The target is a lysozyme from Pseudomonadota: MDWPINQAGVELLKQWEGCRLTAYQDIVGVWTIGWGRTTDVQEGDTCTQEQADEWLREELVGFRDAVLKACTKPPTPNELSALTVFAYNVGVRAMTQSTALRRHNNGDPEGCIEAMKWFNMAGGRVVKGLIARRHAEAVLYQA

The starting binder is a nanobody, numbered sequentially along its chain: DVQLVESGGGLVQPGGSLRLSCAASESLASIPVVAWYRQGPGEQRELVAVILSGGASSYADSVKGRFTISRDNAKNMVYLLMSNLRPEDTAVYYCNRGDQEPWGQGTQVTVSS

Backbone model:
Amino acid sequence: MDWPINQAGVELLKQWEGCRLTAYQDIVGVWTIGWGRTTDVQEGDTCTQEQADEWLREELVGFRDAVLKACTKPPTPNELSALTVFAYNVGVRAMTQSTALRRHNNGDPEGCIEAMKWFNMAGGRVVKGLIARRHAEAVLYQA
Amino acid sequence: DVQLVESGGGLVQPGGSLRLSCAASESLASIPVVAWYRQGPGEQRELVAVILSGGASSYADSVKGRFTISRDNAKNMVYLLMSNLRPEDTAVYYCNRGDQEPWGQGTQVTVSS
Repeated sequence: MDWPINQAGVELLKQWEGCRLTAYQDIVGVWTIGWGRTTDVQEGDTCTQEQADEWLREELVGFRDAVLKACTKPPTPNELSALTVFAYNVGVRAMTQSTALRRHNNGDPEGCIEAMKWFNMAGGRVVKGLIARRHAEAVLYQA
Repeated sequence: DVQLVESGGGLVQPGGSLRLSCAASESLASIPVVAWYRQGPGEQRELVAVILSGGASSYADSVKGRFTISRDNAKNMVYLLMSNLRPEDTAVYYCNRGDQEPWGQGTQVTVSS
């Protein structure tokens, strides 16, 4: 499979994202399958791991392209992959409006990863799993 | 469901060194991210260090320059080498896949004169 980001980025993303091969309803009742696909999903749908990965690959193309468009300083493969995984979790809009992106664009890699680590909350509370995730993404960015 | 088992804790004097071990129940090569955490008495569990499958790593500010995380995929081991230990490093140490169940029992490190 030909991923739009490097293998380290894909592996990192998969460590925190869940994959289910039988459709389930998320917390708000939306039918979901694979790595989080909701398009054309209904009760009883199933997929293979290969199909779930292809859907993720297709989705990641969009995130990677958005990150590349937002980067005025050309990112390395590791920087691109880390920023894409970051955007996948926090959203393209949050990433493109972030101090992290601004610092990347200003040639401040240490400032970029510091600002990425600020994204450790959900629902107004610090989420410990997001702390570890941001650190792993920061490590990838500077690897 | 991967099990990570901590060992190597003990009593050590300030300024001393200790190496903790984290044994993986499955091939470590299939575990992209491993992290060490610690929890002091009455404290929340806090991140200490992170290592990626390729060996790149990062540390909490409080331990940077004193602790080294490493991994040996052939032995299915992750290590935390702790140097220049301080009383504030006293804690139960855990290794984990990034704040994900299951957690091990941890290994106690006590730094006292």

All structures and binding effects described here are computed, not measured.

## Variant 1: positions 57 and 98

The binder receives p.Ser57Gly in CDR2 and p.Gly98Phe in CDR3. Ser57 only grazes target Val139, while the Gly98 backbone hydrogen-bonds to target Trp16. Modeling suggests that, upon these edits, the binder loses much of its affinity.

No reliable pose emerges. A phenyl ring may not fit where glycine approaches the target, although a more flexible CDR2 could also contribute. The starting design remains the parent, the best design so far and the one edited next.

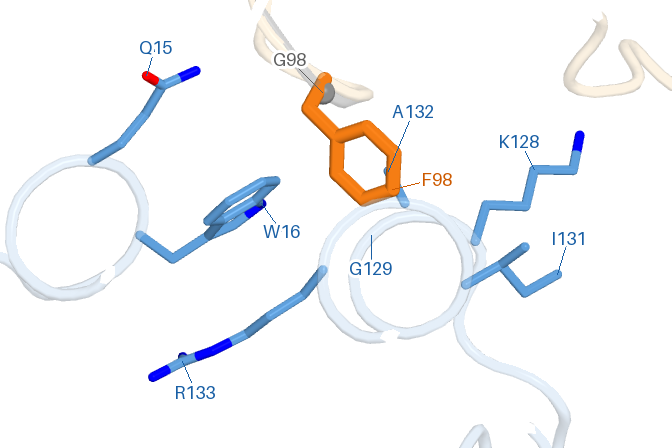
The p.Gly98Phe variant is laid onto the parent's pose, with the old residue gray, the new side chain orange and target residues, including Trp16 and Ala132, blue. Only one of the repeated predictions is pictured each time, with dashes for its possible hydrogen bonds; the discussion ignores those that don't recur across predictions.

## Variant 2: position 99

The edit p.Asp99Pro replaces a CDR3 aspartate that rests against target Lys128 and Gly129 and hydrogen-bonds to the latter's backbone. This variant's predicted engagement with the target remains about steady.

Proline keeps only the Gly129 packing, and binder Gly98 and Gln100 lose their hydrogen bonds to the target. New packing by binder Leu47, Val50 and Ser58 along target Ala132 and His135 may compensate. The edit is not carried forward.

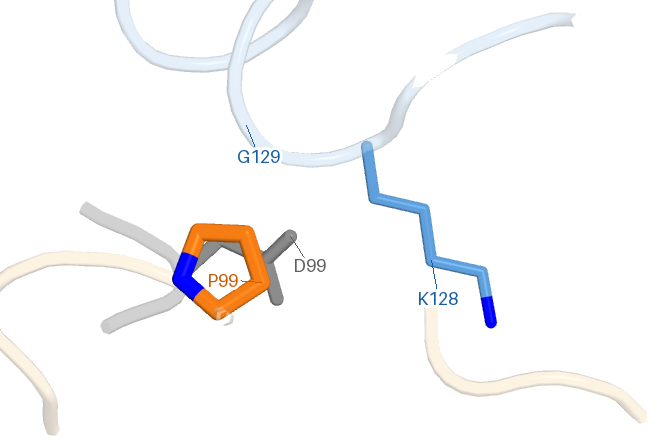
The edit p.Asp99Pro is shown beside target Lys128 and Gly129.

## Variant 3: positions 32 and 56

Here p.Pro32Asn in CDR1 accompanies p.Ala56Met in CDR2. Pro32 lies against target Glu11, and Ala56 brushes target Val139 and Ala143. The sequence containing both edits is predicted to bind more loosely.

Its placement is uncertain, so contacts cannot explain the loss. Giving up proline's restraint on the loop is one possibility. The parent stays.

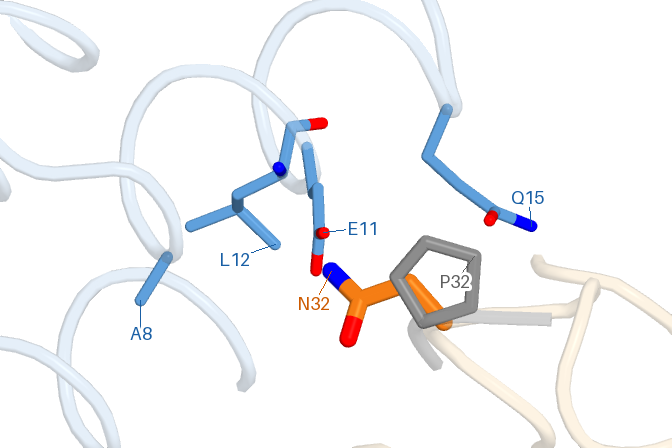
The edit p.Pro32Asn appears with target Ala8, Glu11, Leu12 and Gln15.

## Variant 4: positions 58 and 97

This variant combines p.Ser58Asn in CDR2 with p.Arg97Leu in CDR3. Ser58 hydrogen-bonds to target His135, and the Arg97 backbone to target Gln15. Modeling suggests a large loss of affinity.

The binder has no dependable pose. The longer asparagine may be unable to reproduce serine's hydrogen-bond geometry, but this pairing cannot separate the two effects. Neither edit is kept.

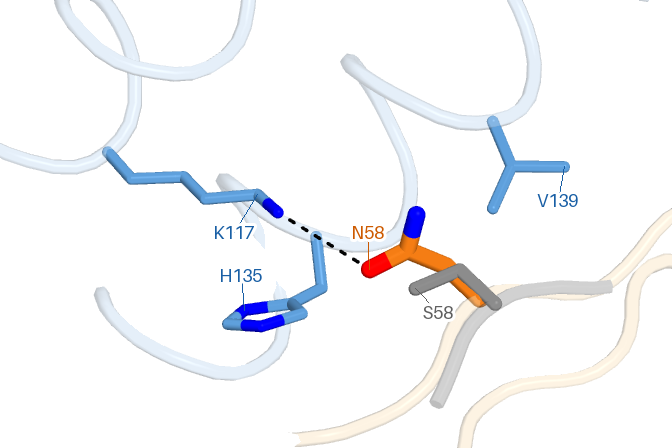
The edit p.Ser58Asn is drawn with target Lys117, His135 and Val139.

## Variant 5: positions 33 and 57

The edits are p.Val33Thr in CDR1 and p.Ser57Asp in CDR2. Val33 nestles against target Gln15, Trp16 and Ala136, with a backbone hydrogen bond to Gln15, while Ser57 skims target Val139. The variant's engagement is predicted to fade, and the parent stands.

Thr33 keeps the backbone bond and adds a hydrogen bond to Gln15, but valine's packing is gone. Binder Gly98 also loses its bond to Trp16, although binder Leu47 gains contact with target Ala132. Threonine is shaped like valine, with a hydroxyl replacing a methyl, so the site may prefer a nonpolar group. Asp57 could share the cost.

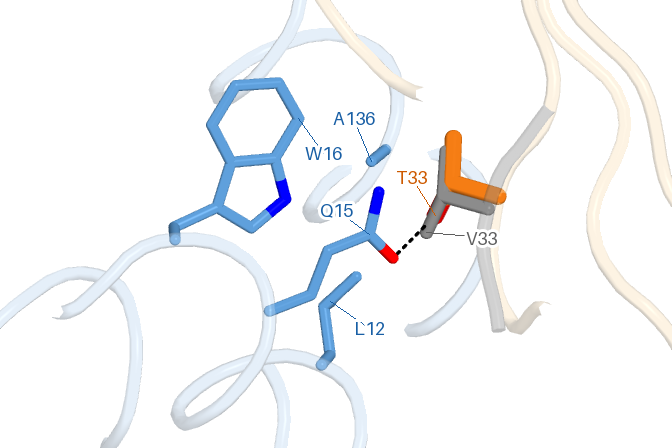
The edit p.Val33Thr is shown among target Leu12, Gln15, Trp16 and Ala136.

## Variant 6: positions 59 and 100

Now p.Tyr59Phe in CDR2 joins p.Gln100Lys in CDR3. Tyr59 has no persistent target contact, and Gln100 hydrogen-bonds to the backbone of target Gln15. The sequence containing these edits is predicted to bind more tightly and becomes the parent.

Lys100 preserves that bond and also lies against target Trp16. Phe59 just reaches target His135, against which binder Val50 now packs. Lysine plausibly suits its site because its amine can donate a hydrogen bond while its methylene chain covers an aromatic ring, though neither edit is tested alone.

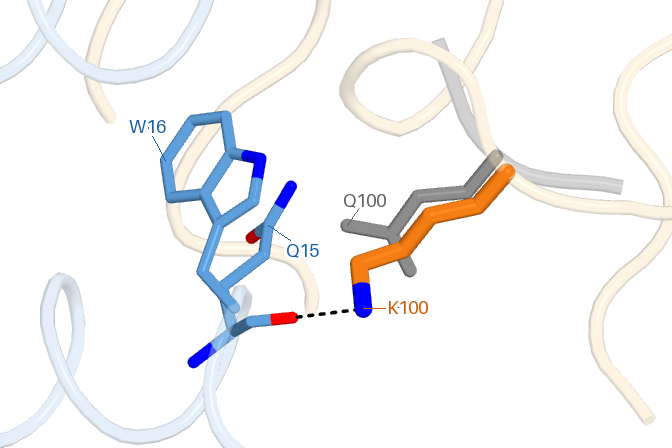
The edit p.Gln100Lys appears beside target Gln15 and Trp16.

## Variant 7: position 99

The single edit p.Asp99Trp replaces the CDR3 aspartate that contacts target Lys128 and Gly129 and hydrogen-bonds to the Gly129 backbone. Modeling suggests that the binder gains affinity.

Trp99 packs against the same residues without the hydrogen bond. Its broad indole ring probably covers the lysine's aliphatic stem and the exposed glycine backbone better, and it avoids the cost of stripping water from a carboxylate. Trp99 is carried forward.

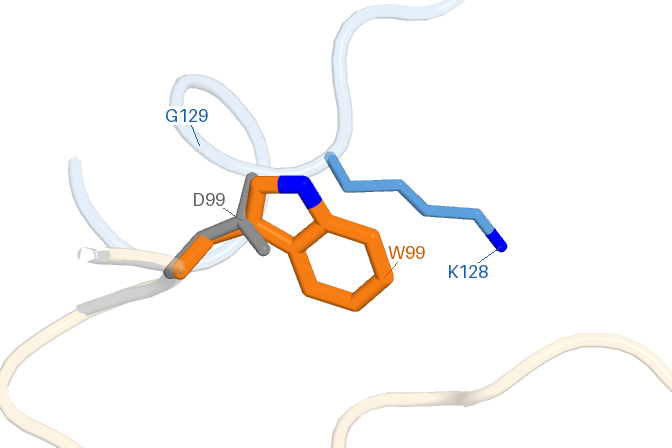
The edit p.Asp99Trp is drawn with target Lys128 and Gly129.

## Variant 8: positions 32 and 98

The edits p.Pro32Ile and p.Gly98Asp change the CDR1 proline resting on target Glu11 and the CDR3 glycine bonded to target Trp16. The variant's computed engagement fades sharply.

No trustworthy pose is found. As in variant 1, a side chain at position 98 may crowd the interface or distort the loop, so little can be concluded about Ile32. The parent is unchanged.

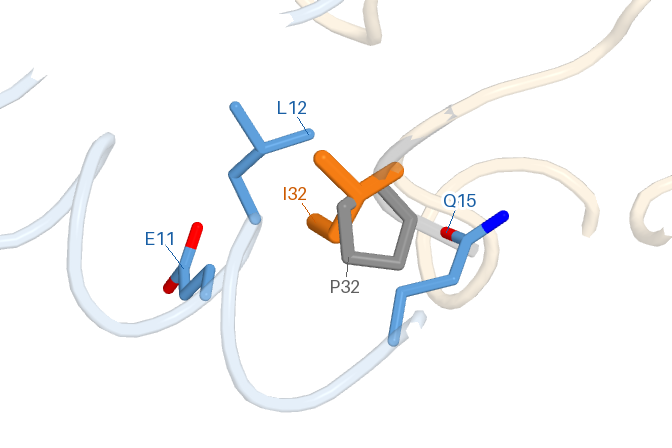
The edit p.Pro32Ile is shown near target Glu11, Leu12 and Gln15.

## Variant 9: positions 58 and 98

This variant carries p.Ser58Phe and p.Gly98Ser. In the parent, Ser58 hydrogen-bonds to target His135 and the Gly98 backbone to target Trp16. The edited sequence is expected to bind far more loosely and is set aside.

The model cannot place it with confidence. Phenylalanine lacks the hydroxyl for the His135 bond, and even serine may be too large at position 98. Either could account for the loss.

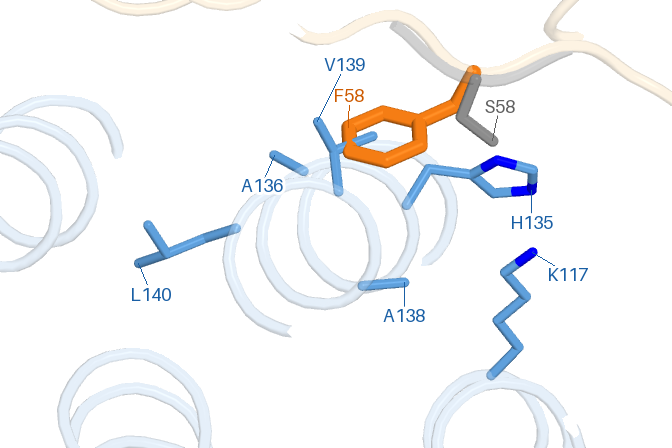
The p.Ser58Phe variant is laid onto the parent's pose near target Lys117, His135 and Val139.

## Variant 10: positions 50 and 98

Here p.Val50Leu in CDR2 comes with p.Gly98Leu in CDR3. Val50 sits against target His135 and Ala136, and Gly98 bonds through its backbone to target Trp16. Modeling suggests that affinity falls steeply, so the parent stays.

Leu50 extends to target Val139, Leu98 trades the hydrogen bond for packing on target Trp16 and Ala132, and binder Pro32 meets target Gln15. However, binder Val33 loses Trp16 and Ala136, and framework Arg45 loses its backbone bond to target Lys128. The added bulk may wedge the surfaces apart, gaining local contacts at the expense of the overall fit.

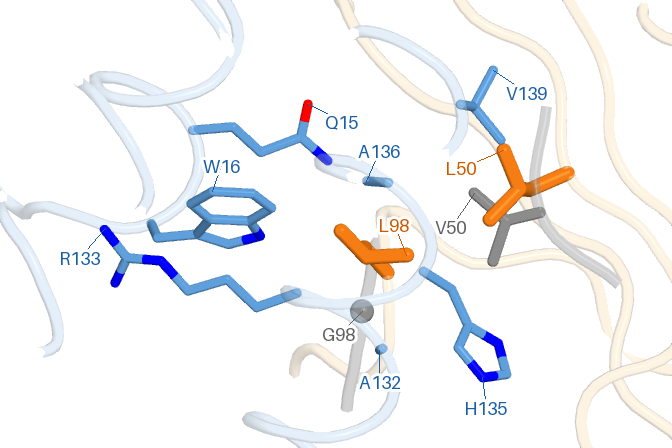
The edits p.Val50Leu and p.Gly98Leu appear with target Trp16, Ala132, His135, Ala136 and Val139.

## Variant 11: positions 97 and 99

Both p.Arg97Ser and p.Trp99Ser lie in CDR3. The Arg97 backbone bonds to target Gln15, and Trp99 covers target Lys128 and Gly129. The variant's engagement is predicted to weaken greatly.

No settled pose results. Serine offers little of tryptophan's packing surface, which probably matters, and removing arginine may add to the loss. Both edits are dropped.

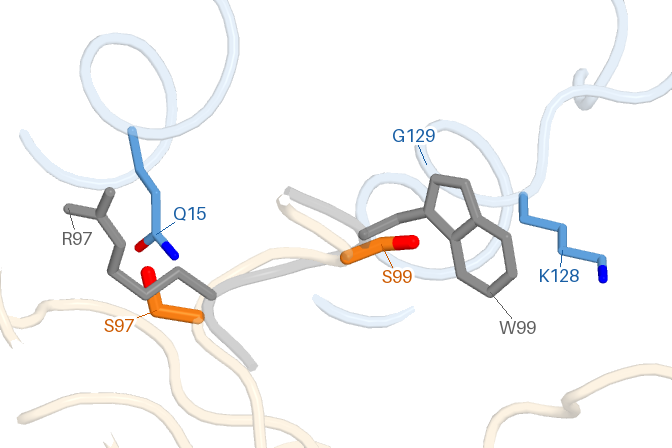
The edits p.Trp99Ser and p.Arg97Ser are drawn with target Gln15, Lys128 and Gly129.

## Variant 12: position 97

Now p.Arg97Leu is made alone, at the CDR3 residue whose backbone hydrogen-bonds to target Gln15. The sequence containing it is predicted to bind more loosely and is not kept.

Leu97 retains the bond. Binder Val50 exchanges target Ala136 for Ala132, and binder Ser58 gains packing on target His135. These contacts do not explain the loss. Arginine may help through its charge or by supporting the loop's shape.

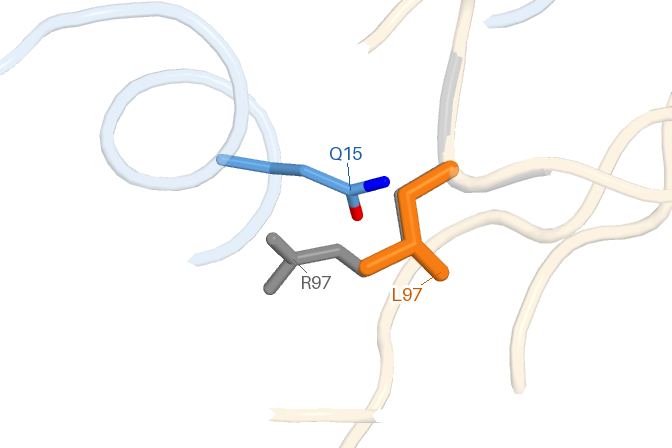
The edit p.Arg97Leu is shown beside target Gln15.

## Variant 13: positions 59 and 99

The edit p.Phe59Tyr restores the original CDR2 residue, alongside p.Trp99Val in CDR3. Phe59 grazes target His135, and Trp99 lies across target Lys128 and Gly129. Modeling suggests that the binder loses a great deal of affinity, and the parent is retained.

Tyr59 still grazes His135, but Val99 reaches only Gly129, and binder Arg45 loses its backbone bond to Lys128. The lost contacts point to valine being too short, though the restored hydroxyl at position 59 may contribute.

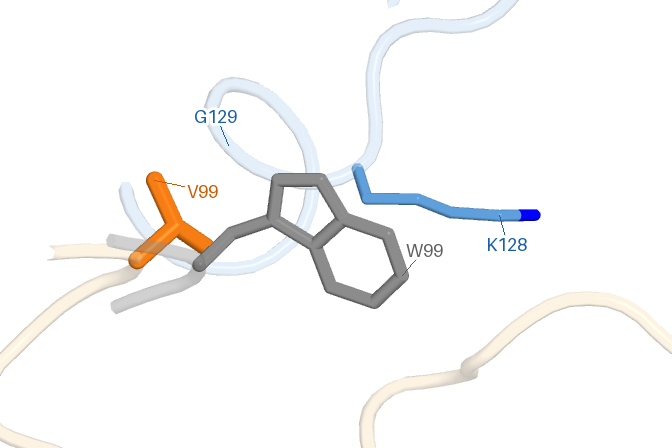
The edit p.Trp99Val appears with target Lys128 and Gly129.

## Variant 14: position 53

The edit p.Ser53Phe enlarges a CDR2 residue in marginal contact with target Glu11. The variant's modeled engagement fades.

Phe53 only brushes target Ala8 and Glu11, so the contacts offer no clear cause. A poorly buried ring beside a carboxylate may be a worse match than a small polar group. Ser53 stays.

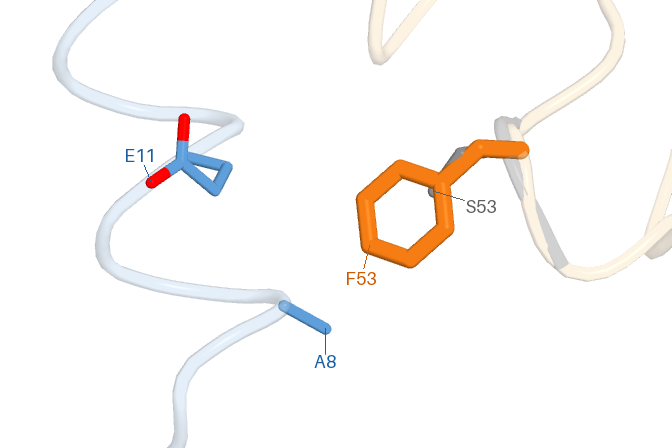
The edit p.Ser53Phe is drawn near target Ala8 and Glu11.

## Variant 15: positions 32 and 97

This variant pairs p.Pro32Thr with p.Arg97Leu. Pro32 contacts target Glu11, and the Arg97 backbone bonds to target Gln15. The sequence containing the pair is computed to bind less tightly, leaving the parent in place.

Thr32 packs against target Glu11 and Leu12 and forms a backbone hydrogen bond to Gln15. Leu97 keeps its own bond, and binder Ser58 adds packing on target His135. Since p.Arg97Leu is unfavorable alone, it could be masking a neutral or useful edit at position 32.

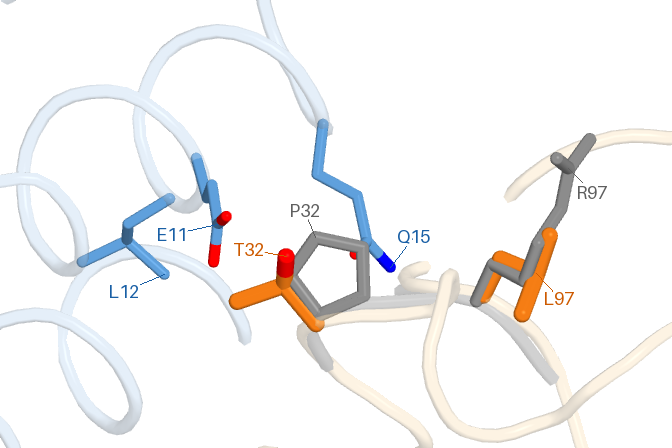
The edits p.Pro32Thr and p.Arg97Leu are shown with target Glu11, Leu12 and Gln15.

## Variant 16: positions 32 and 57

The edits are p.Pro32Phe in CDR1 and p.Ser57Ala in CDR2. Pro32 rests on target Glu11, and Ser57 skims target Val139. Modeling suggests that the binder gains affinity, and this variant becomes the parent.

Phe32 spreads over target Ala8, Glu11 and Leu12 and makes a backbone hydrogen bond to target Gln15, while Ala57 remains peripheral. Binder Val50 and Ser58 gain packing on target Ala132 and His135, respectively, although framework Lys64 now approaches the like-charged target Lys117. A ring lying along the helix, together with a backbone NH that proline lacks, plausibly explains the gain, but Ala57 may share the credit.

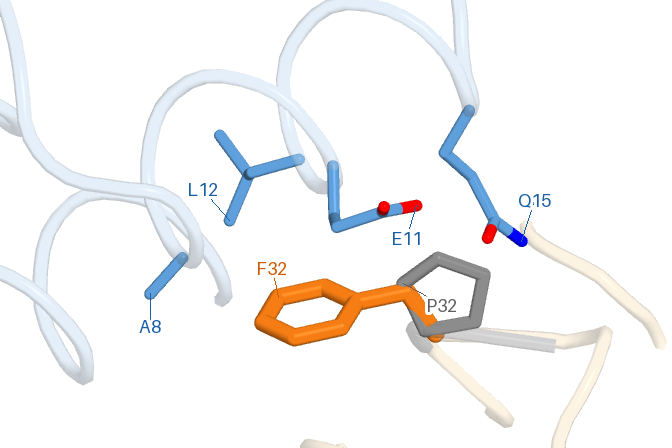
The edit p.Pro32Phe appears with target Ala8, Glu11, Leu12 and Gln15.

## Variant 17: position 33

The edit p.Val33Asp replaces the CDR1 valine that packs against target Gln15, Trp16 and Ala136 and bonds to Gln15 through its backbone. The variant's predicted engagement drops sharply.

No credible pose remains. Burying a carboxylate against tryptophan and alanine is probably costly, in line with the packing lost by the milder polar threonine in variant 5. Val33 is retained.

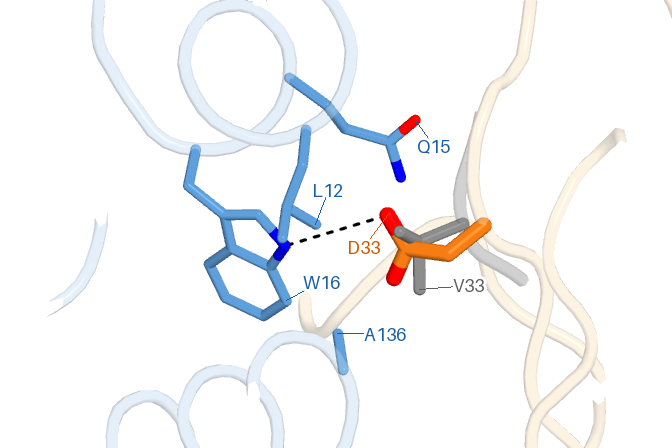
The edit p.Val33Asp is drawn among target Leu12, Gln15, Trp16 and Ala136.

## What the predictions favor

The best design overall is variant 16, which is predicted to bind far better than the start. It carries p.Pro32Phe, p.Ser57Ala, p.Tyr59Phe, p.Asp99Trp and p.Gln100Lys.

Its sequence is: DVQLVESGGGLVQPGGSLRLSCAASESLASIFVVAWYRQGPGEQRELVAVILSGGAASFADSVKGRFTISRDNAKNMVYLLMSNLRPEDTAVYYCNRGWKEPWGQGTQVTVSS

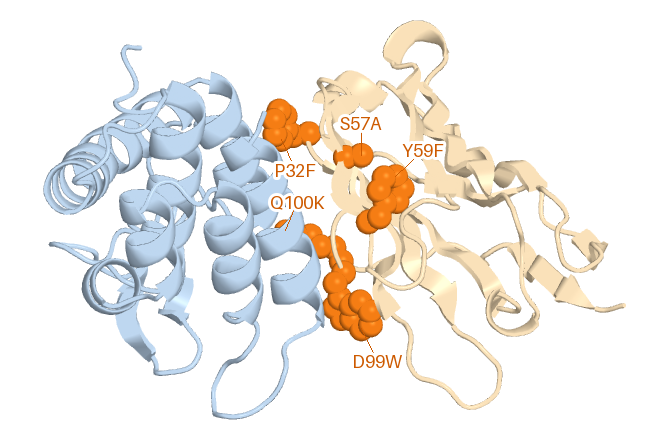
The whole final complex shows the target in pale blue and the binder in pale orange, with side chains that differ from the start as orange spheres.

The predictions favor a binder that packs across two helical stretches of the target, Ala8 to Trp16 and Lys128 to Leu140, anchored by backbone hydrogen bonds around Gln15 and Trp16. In CDR1, that means an aromatic ring at position 32 and a compact nonpolar valine at 33. In CDR3, it means arginine at 97, glycine at 98, a broad tryptophan at 99 over target Lys128 and Gly129, and lysine at 100 against target Trp16. Of the adopted edits, only p.Asp99Trp is tested alone.

Binder Leu47, Val50 and Leu52 supply hydrophobic packing from target Ile131 to Leu140, while the small hydroxyl-bearing Ser58 bonds to target His135. The two leucines are never varied, so their role rests on modeled contacts alone.

The predictions disfavor polarity, especially negative charge, at binder position 33, leucine at 97 and phenylalanine at 53. Every variant that replaces Gly98 or Ser58, or shrinks Trp99, also fares far worse, though always alongside another edit. Added bulk appears to help where it can lie along the target's surface, and is best avoided where the binder's backbone already sits close.